Client: My target is ThiS, a sulfur carrier protein from Gammaproteobacteria. The site spans strands, loops and a short helical stretch.

Target sequence: MNILVNGLEVSVSGSRLGSILEELGYVNRVLVTAVNGDFVSVQKRDEFEIKSADKIEVLVPMQGG

Starting antibody Fv: VH: QVQLQESGPGLVKPSQTLSLTCSFSGFSLSNPDLLVGWIRQPSGKGLEWLAYIDHDDETSYNPSLKSRLTISKDTSKNQVSLKITSVTAADTAVYFCARFRDAAFDYWGQGTLVTVSS VL: DIQMTQSTSSLSASVGDRVTITCRASQRISKVVAWYQQKPGKAVKLLIYYASYLHSGVPSRFSGSGSGTDYTLTISSLQQEDFATYFCQQAQNGVATFGQGTKLEIK

Backbone model:
């Protein structure tokens, strides 16, 4: 399915936020995530369903600008 | 129960290295979802973030202080340490350690005062 | 470099008042904004994270809002124990930056 991650269109095979983040290489690091403007805690990512055209925001606090 | 506690020397002479230890319980830095960091506050002033460290020993430092800061950890002891080299009176402050999870520092220690004086 | 400005350094209010404290970012930021309470001799407490989410155990009279550059903390009915200094903080782009703090004095 096609989704937006940080404003960029990407194609992913997973459907849960947690598995999509792994597919995109966001593993073993602290993340701040939101879907369509709503915060999703680390504990809820594996159960959170993602639909086509959803907007995912991912921030990595350890990663500088 | 998440708890953090700072320990330090109380008094340090100028030009020396300041060493601080954060001991914590109720969580482990083996958890990849957590950071531990250091924040300081000079008397009557605001909060200044210094550094944080993750489970994999990746670090981030306040850019204005980076050349003088070293953060490290001992996961098996539940400890995080901070060193500040070449201290001056401007480094006199209360030093806090805190846990970072998701979007904020959710648990803080009580703080330890460090005074830099001759 | 993102700066967080709390233009009000102190304010006074009475028990029962509605109090609003503001924080302005130097540029548009994502909503990774937190609010903290500091009392003399006590550990700093997290109140609000991600601009509007209440931290566990925080009284419901505290709320947060904002987006872009402007963020607020609101206390809907001020209590005597709310005498403290309040800090905003952003954690975007690998750097944490705090506002200067707003001291709330109870009349």
């Amino acid at each position: 399915m096609n989704i937006l991650v940080n404003g960029l269109e990407v194609s992913v095979s997973g459907s849960r936020l947690g598995s999509i983040l792994e597919e995109l290489g966001y593993v073993n690091r602290v993340l701040v995530t939101a879907v369509n403007g709503d915060f999703v805690s680390v504990q809820k990512r594996d159960e959170f369903e993602i639909k086509s055209a959803d907007k995912i925001e991912v921030l990595v606090p350890m990663q500088g600008g | 129960q998440v708890q953090l506690q700072e320990s330090g020397p109380g008094l340090v002479k100028p030009s020396q290295t300041l060493s601080l230890t954060c001991s914590f319980s109720g969580f482990s830095l083996s958890n990849p979802d957590l950071l531990v960091g250091w924040i300081r506050q000079p008397s009557g002033k605001g909060l200044e973030w210094l550094a944080y460290i993750d489970h994999d020993d990746e670090t981030s430092y306040n850019p204005s202080l980076k050349s003088r800061l070293t953060i490290s950890k001992d996961t098996s002891k539940n400890q995080v340490s901070l060193k500040i080299t070449s201290v001056t009176a401007a480094d006199t402050a209360v030093y806090f350690c805190a846990r970072f999870r998701d979007a904020a520092f959710d648990y803080w220690g009580q703080g330890t005062l460090v005074t830099v004086s001759s | 470099d993102i700066q967080m400005t709390q233009s009000t350094s102190s304010l006074s209010a009475s028990v029962g008042d509605r109090v609003t404290i503001t924080c302005r970012a130097s540029q548009r930021i994502s909503k990774v904004v937190a609010w903290y309470q500091q009392k003399p001799g006590k550990a700093v407490k997290l109140l609000i994270y991600y601009a509007s989410y209440l931290h566990s155990g925080v009284p419901s009279r505290f709320s947060g809002s904002g987006s872009g550059t402007d963020y607020t903390l609101t206390i809907s009915s001020l209590q005597q124990e709310d005498f403290a200094t309040y800090f905003c903080q952003q954690a975007q782009n690998g750097v944490a930056t705090f506002g200067q703090g707003t001291k709330l004095e109870i009349k």

Consultant: All structures and binding outcomes here are computed, not measured. Numbering runs sequentially along each chain. Binder residues carry VH or VL; all others are the target's.

Client: Take VH His55→Gln, VH Asp102→Leu, VL Tyr50→Met and VL Gly94→Thr. The histidine touches Asn28, the aspartate salt-bridges Arg45, the tyrosine covers target Val32, Ala34 and Phe39, and the glycine hydrogen-bonds to Pro61's backbone. Is this variant predicted to bind less well than the starting design?

Consultant: Yes, far weaker binding is predicted. No reliable pose emerges. Losing the salt bridge and aromatic cover may contribute, but no substitution is isolated.

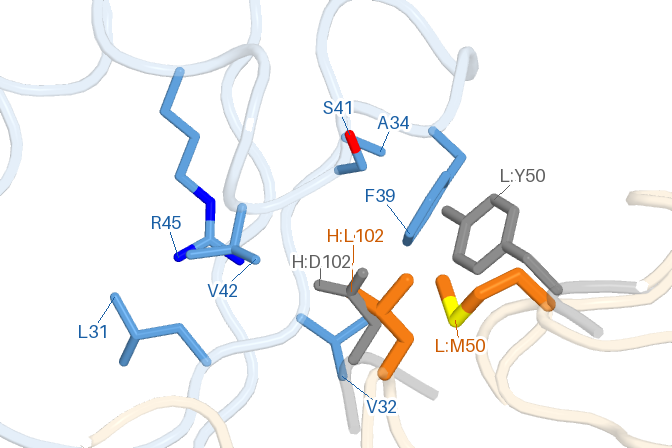
VH Asp102→Leu and VL Tyr50→Met overlaid on the earlier pose, with old side chains gray, new ones orange, and target residues including Phe39 and Arg45 blue. Each close-up shows one of several predicted models, with close polar atoms joined by dashes; the description keeps to bonds found in a majority of the models.

Client: VH Leu34, in CDR-H1, grazes Val30. Describe the change in predicted affinity from VH Leu34→Val.

Consultant: Predicted affinity rises, making this the running best. Valine also just grazes Val30, while VL Tyr50 gains a hydrogen bond to Glu57. The benefit may be indirect, through loop shape.

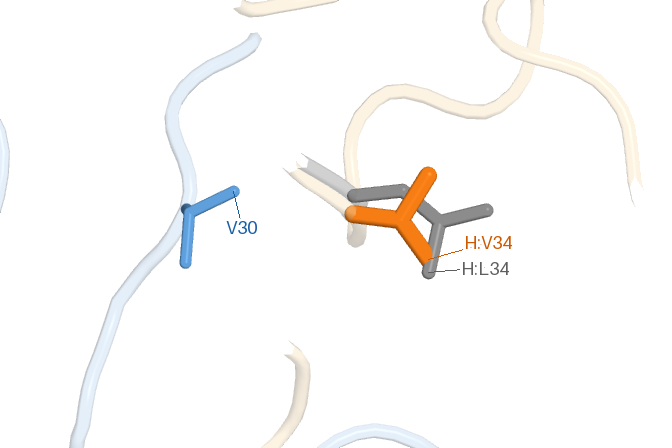
VH Leu34→Val beside target Val30.

Client: VH Asp33 rests against Val42, and VL Gly94 now makes backbone hydrogen bonds with Pro61 and Gln63. What happens to binding with VH Asp33→Ile and VL Gly94→Ile?

Consultant: It likely drops sharply, and the pose becomes uncertain. A branched residue replacing glycine might distort the backbone pairing, though either substitution could be responsible.

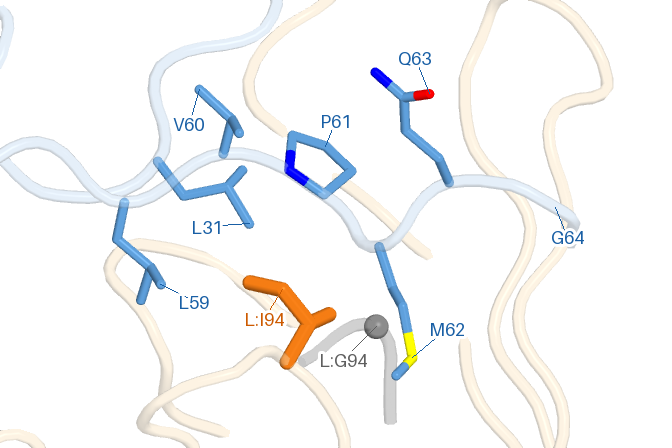
VL Gly94→Ile near target Pro61, Met62 and Gln63.

Client: VH Tyr52 touches Pro61 and Met62 and hydrogen-bonds to Pro61's backbone; VL Ala96 has no stable contact. How do VH Tyr52→Val and VL Ala96→Pro change affinity?

Consultant: They probably raise it, and both carry forward. Both new residues meet Met62, as do VH Trp49 and VH Phe100, while VH Ser60 bonds to its backbone. Enclosing this methionine in nonpolar groups plausibly outweighs the lost hydrogen bonds to Pro61 and Glu57.

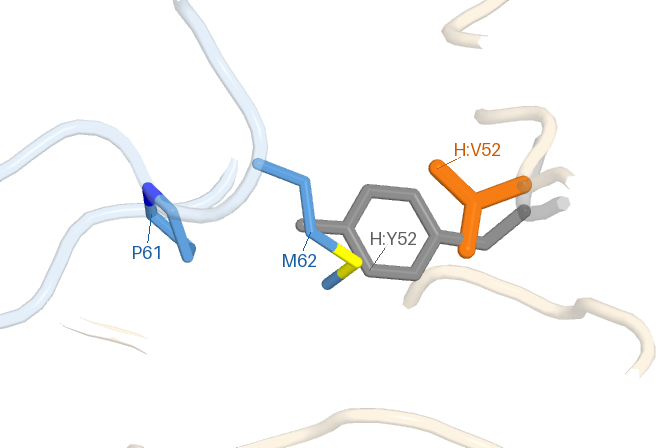
VH Tyr52→Val beside target Pro61 and Met62.

Client: VL Gly94 now only brushes Met62 and Gln63. Would the VL Gly94→Tyr variant be expected to bind less well than the running best?

Consultant: Yes, much weaker binding is expected. Tyrosine reaches Gly64, which doesn't explain the loss. Perhaps CDR-L3, with its present neighbours, accommodates the ring poorly.

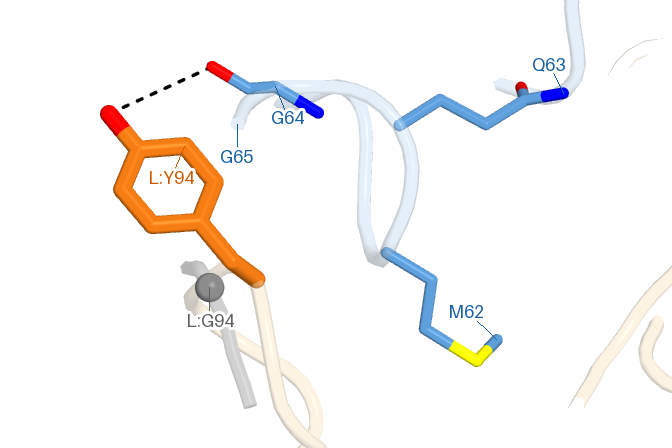
VL Gly94→Tyr near target Met62, Gln63 and Gly64.

Client: VH Glu58 has no consistent target contact. Describe the predicted effect of VH Glu58→Asp.

Consultant: Predicted affinity holds steady, so glutamate stays. Aspartate keeps the charge and merely skims Gln63, apparently changing little.

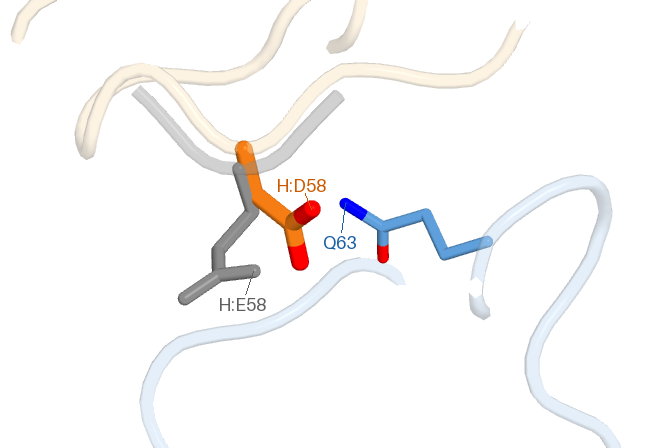
VH Glu58→Asp near target Gln63.

Client: What happens with VH Asp54→Thr, VH Phe100→Asn, VL Tyr50→Trp and VL Ala91→Val? The aspartate has no stable contact, the phenylalanine touches Val30, Pro61 and Met62, the tyrosine meets target Val32 and Phe39, and the alanine grazes Pro61.

Consultant: Binding likely falls steeply. Tryptophan and valine add contacts and threonine makes none, but asparagine keeps only Met62, which VH Trp49 loses. Removing the phenyl ring from this hydrophobic cluster is a plausible cause.

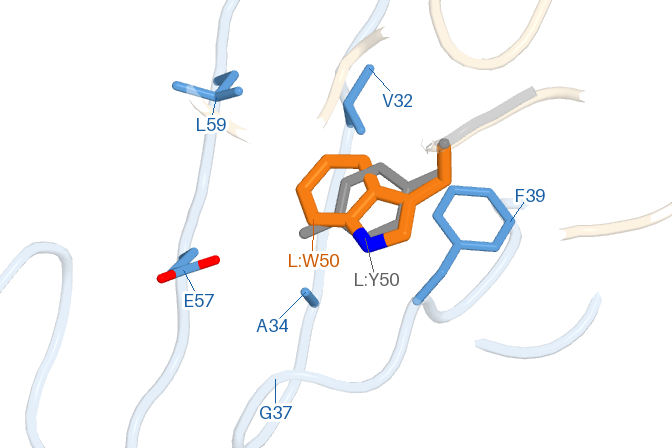
VL Tyr50→Trp near target Val32, Ala34 and Phe39.

Client: VH Val34 lightly touches Val30. How does VH Val34→Trp change affinity?

Consultant: It probably lowers it. Tryptophan gains no contact, so its bulk may instead disturb CDR-H1.

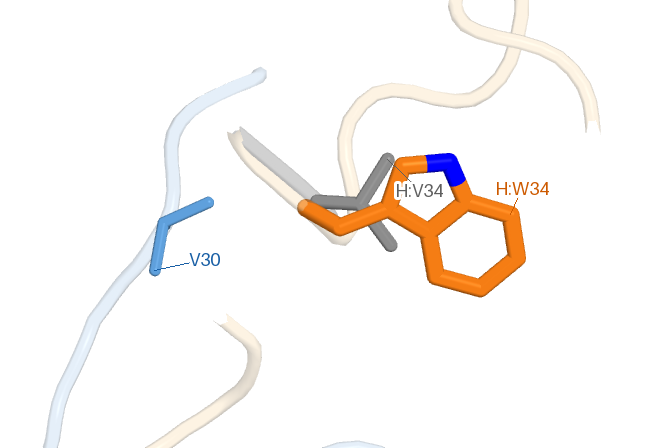
VH Val34→Trp beside target Val30.

Client: VL Tyr53 lies against Phe39 and hydrogen-bonds to its backbone. Is VL Tyr53→Met predicted to weaken binding?

Consultant: No, comparable binding is predicted, and tyrosine stays. Methionine keeps the Phe39 contact without the bond, suggesting that packing matters more here.

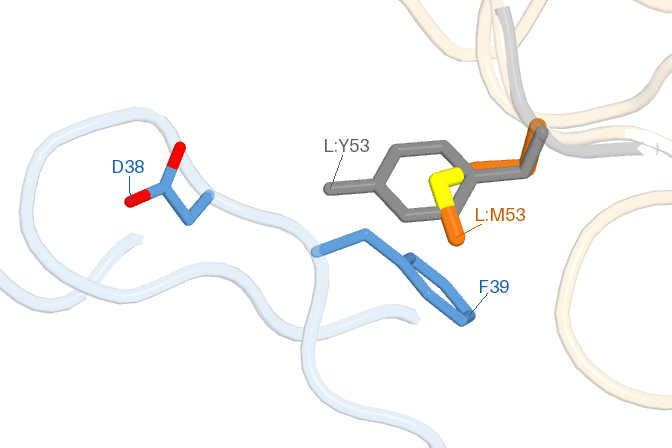
VL Tyr53→Met beside target Asp38 and Phe39.

Client: Describe the predicted change from VH Val34→Ile, again at that glancing Val30 contact.

Consultant: Predicted affinity is about level, so valine stays. The contact remains marginal. Valine and isoleucine both branch at the beta carbon, unlike leucine and tryptophan, and that branching may suit this loop.

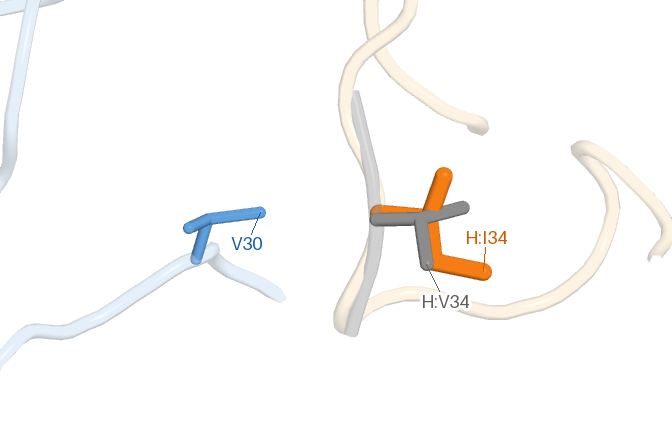
VH Val34→Ile beside target Val30.

Client: VL Ser30 brushes Leu59. What happens to binding in the VL Ser30→Asn variant?

Consultant: It likely stays put, and serine remains. Asparagine hydrogen-bonds to Glu57, but that may only replace bonds to water.

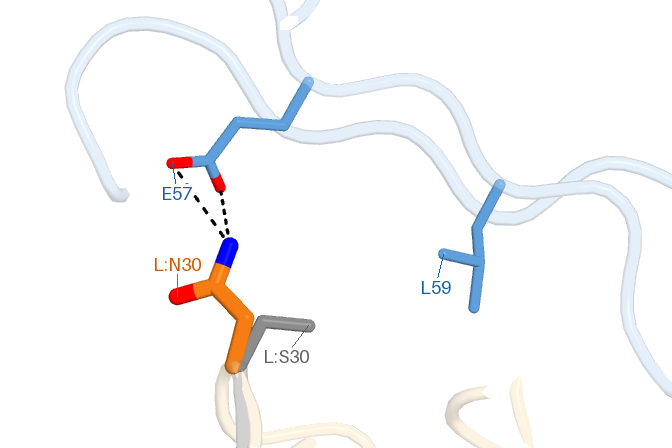
VL Ser30→Asn near target Glu57 and Leu59.

Client: How do VH Pro32→Ser, VH His55→Tyr, VL Ala91→Leu and VL Gly94→Tyr change affinity? Both VH residues touch Asn28; the alanine skims Pro61, and the glycine Met62 and Gln63.

Consultant: They probably raise it, giving a new running best. VH Ser32 contacts Asn28 and Arg29, VH Tyr55 hydrogen-bonds to Asn28, and VL Leu91 grazes Leu59 and Met62. VL Tyr94, very unfavorable alone, now lies along Met62, Gln63 and Gly64. Its new company may let it settle differently, but the credit belongs to the set.

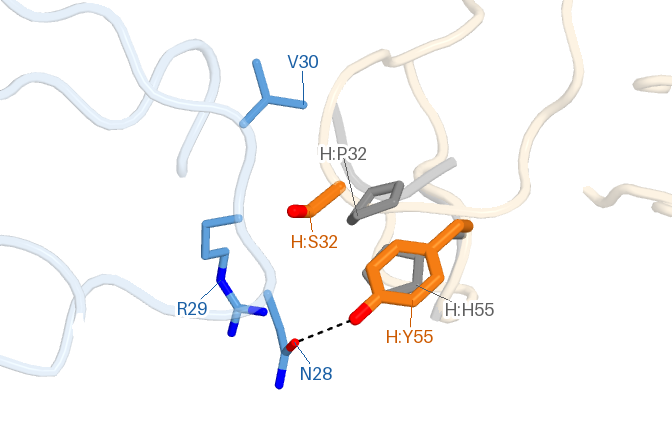
VH Pro32→Ser and VH His55→Tyr near target Asn28 and Arg29.

Client: Consider VH Ser32→Glu, VH Val52→Pro, VH Asp102→Tyr and VL Tyr50→Ala. Their present partners include Arg29, Met62, Arg45 and Phe39, respectively. Would this variant be expected to bind less well than the running best?

Consultant: Yes, a large loss is expected, with no dependable pose. Tyrosine cannot form the salt bridge, alanine offers little cover, and proline constrains the backbone; any could contribute.

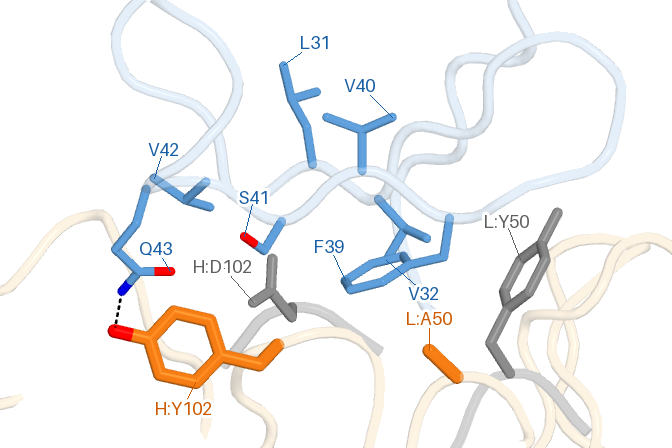
VH Asp102→Tyr and VL Tyr50→Ala near target Val32, Phe39 and Val42.

Client: Describe the predicted effect of VH Asp33→Phe, VH Asp102→Val, VH Ala103→Tyr and VL Pro96→Glu. Both aspartates touch Val42, the latter also pairing with Arg45; the alanine meets target Val32 and Phe39, and the proline Met62.

Consultant: Predicted affinity falls greatly, and the pose is unresolved. Possible causes include the missing salt bridge, crowding by tyrosine and a charge beside Met62.

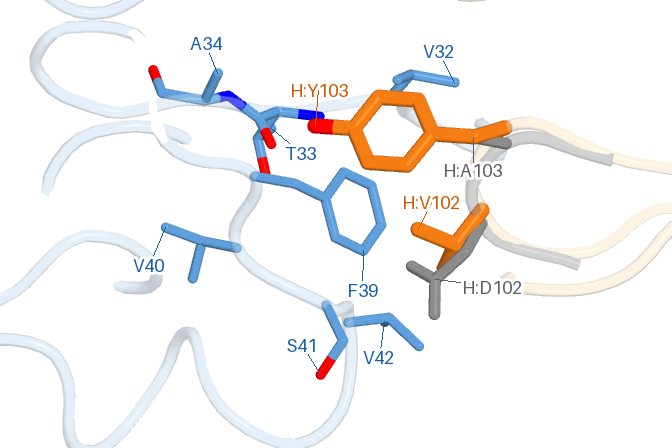
VH Asp102→Val and VH Ala103→Tyr overlaid on the earlier pose near target Val32, Phe39 and Val42.

Client: VH Glu58 now salt-bridges Arg29, and VL Asn93 grazes Met62. What happens with VH Glu58→Asp and VL Asn93→Glu?

Consultant: Binding likely stays about the same, so neither is kept. Aspartate scarcely reaches Arg29, and the new glutamate has no stable contact. This salt bridge seems dispensable.

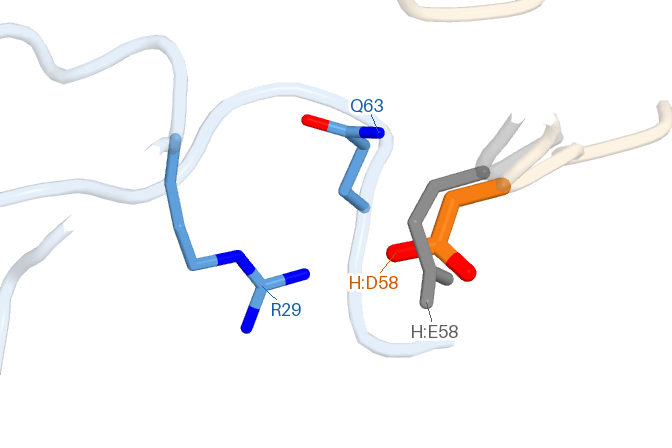
VH Glu58→Asp near target Arg29 and Gln63.

Client: How do VH Leu35→Met, VH Asp102→Lys, VL Gln92→Trp and VL Tyr94→Leu change affinity? The leucine touches Val30, the aspartate engages Phe39, Ser41, Val42 and Arg45, the glutamine brushes Leu59, and the tyrosine spans Met62 to Gly64.

Consultant: They probably lower it greatly. Methionine keeps Val30 and tryptophan rests on Leu59, but leucine only skims the tyrosine's former partners, and lysine retains just Phe39. Reversing the charge near Arg45 is a likely contributor.

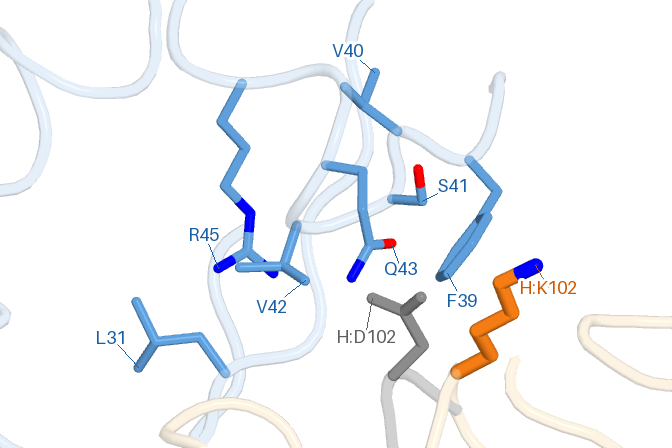
VH Asp102→Lys near target Phe39, Val42 and Arg45.

Client: Take VH Asp33→Phe, VL Val32→Ile, VL Tyr50→Met and VL Asn93→Tyr. The aspartate touches Val42, the valine target Val32 and Leu59, and the tyrosine target Val32, Ala34 and Phe39; the asparagine grazes Met62. Is this variant predicted to bind less well than the running best?

Consultant: Yes, far weaker binding is expected. Phenylalanine keeps Val42, but isoleucine's contacts fade, methionine holds only Phe39, and the new tyrosine finds no steady partner. VH Ala103 also loses Phe39. Thinner coverage of this hydrophobic patch may explain the result.

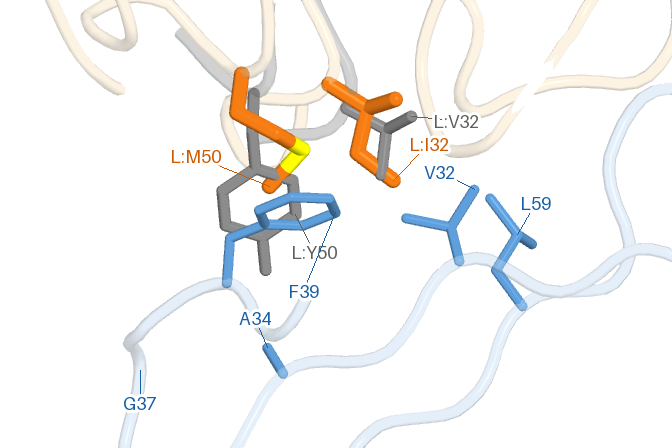
VL Tyr50→Met and VL Val32→Ile near target Val32, Ala34, Phe39 and Leu59.

Client: Which design comes out best overall?

Consultant: The one combining VH Pro32→Ser, Leu34→Val, Tyr52→Val and His55→Tyr with VL Ala91→Leu, Gly94→Tyr and Ala96→Pro. It is predicted to bind far better than the start, with a confidently modelled interface.

Final design: VH: QVQLQESGPGLVKPSQTLSLTCSFSGFSLSNSDVLVGWIRQPSGKGLEWLAVIDYDDETSYNPSLKSRLTISKDTSKNQVSLKITSVTAADTAVYFCARFRDAAFDYWGQGTLVTVSS VL: DIQMTQSTSSLSASVGDRVTITCRASQRISKVVAWYQQKPGKAVKLLIYYASYLHSGVPSRFSGSGSGTDYTLTISSLQQEDFATYFCQQLQNYVPTFGQGTKLEIK

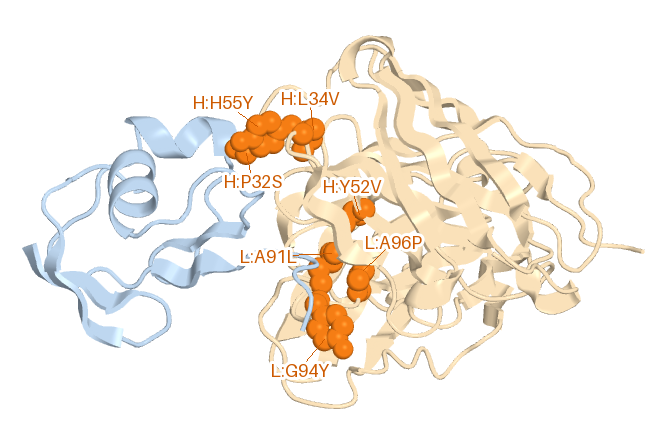
The whole final complex, with the target pale blue, the binder pale orange and side chains that differ from the start as orange spheres.

Client: So what does this target want from a binder?

Consultant: The predictions favor a nonpolar enclosure for Met62, built from VH Trp49, Val52, Phe100 and Phe105 with VL Pro96. They favor hydrophobic cover over target Val32, Ala34 and Phe39, supplied by aromatic VL Tyr49 and Tyr50, compact VL Val32 and VH Ala103, and tyrosine or methionine at VL 53. They also favor acidic VH Asp102, which pairs with Arg45 and hydrogen-bonds to Val42's backbone. Every variant replacing VH Asp102, VH Asp33 or VL Tyr50 fares far worse, although always alongside other substitutions.

Around that core, valine or isoleucine suits VH 34, and VH Ser32 and Tyr55 beside Asn28 are favored as a set with VL Leu91 and Tyr94. The predictions argue against tryptophan at VH 34 and tyrosine introduced alone at VL 94, and, more tentatively, against positive charge facing Arg45 or polar replacements in the Met62 enclosure.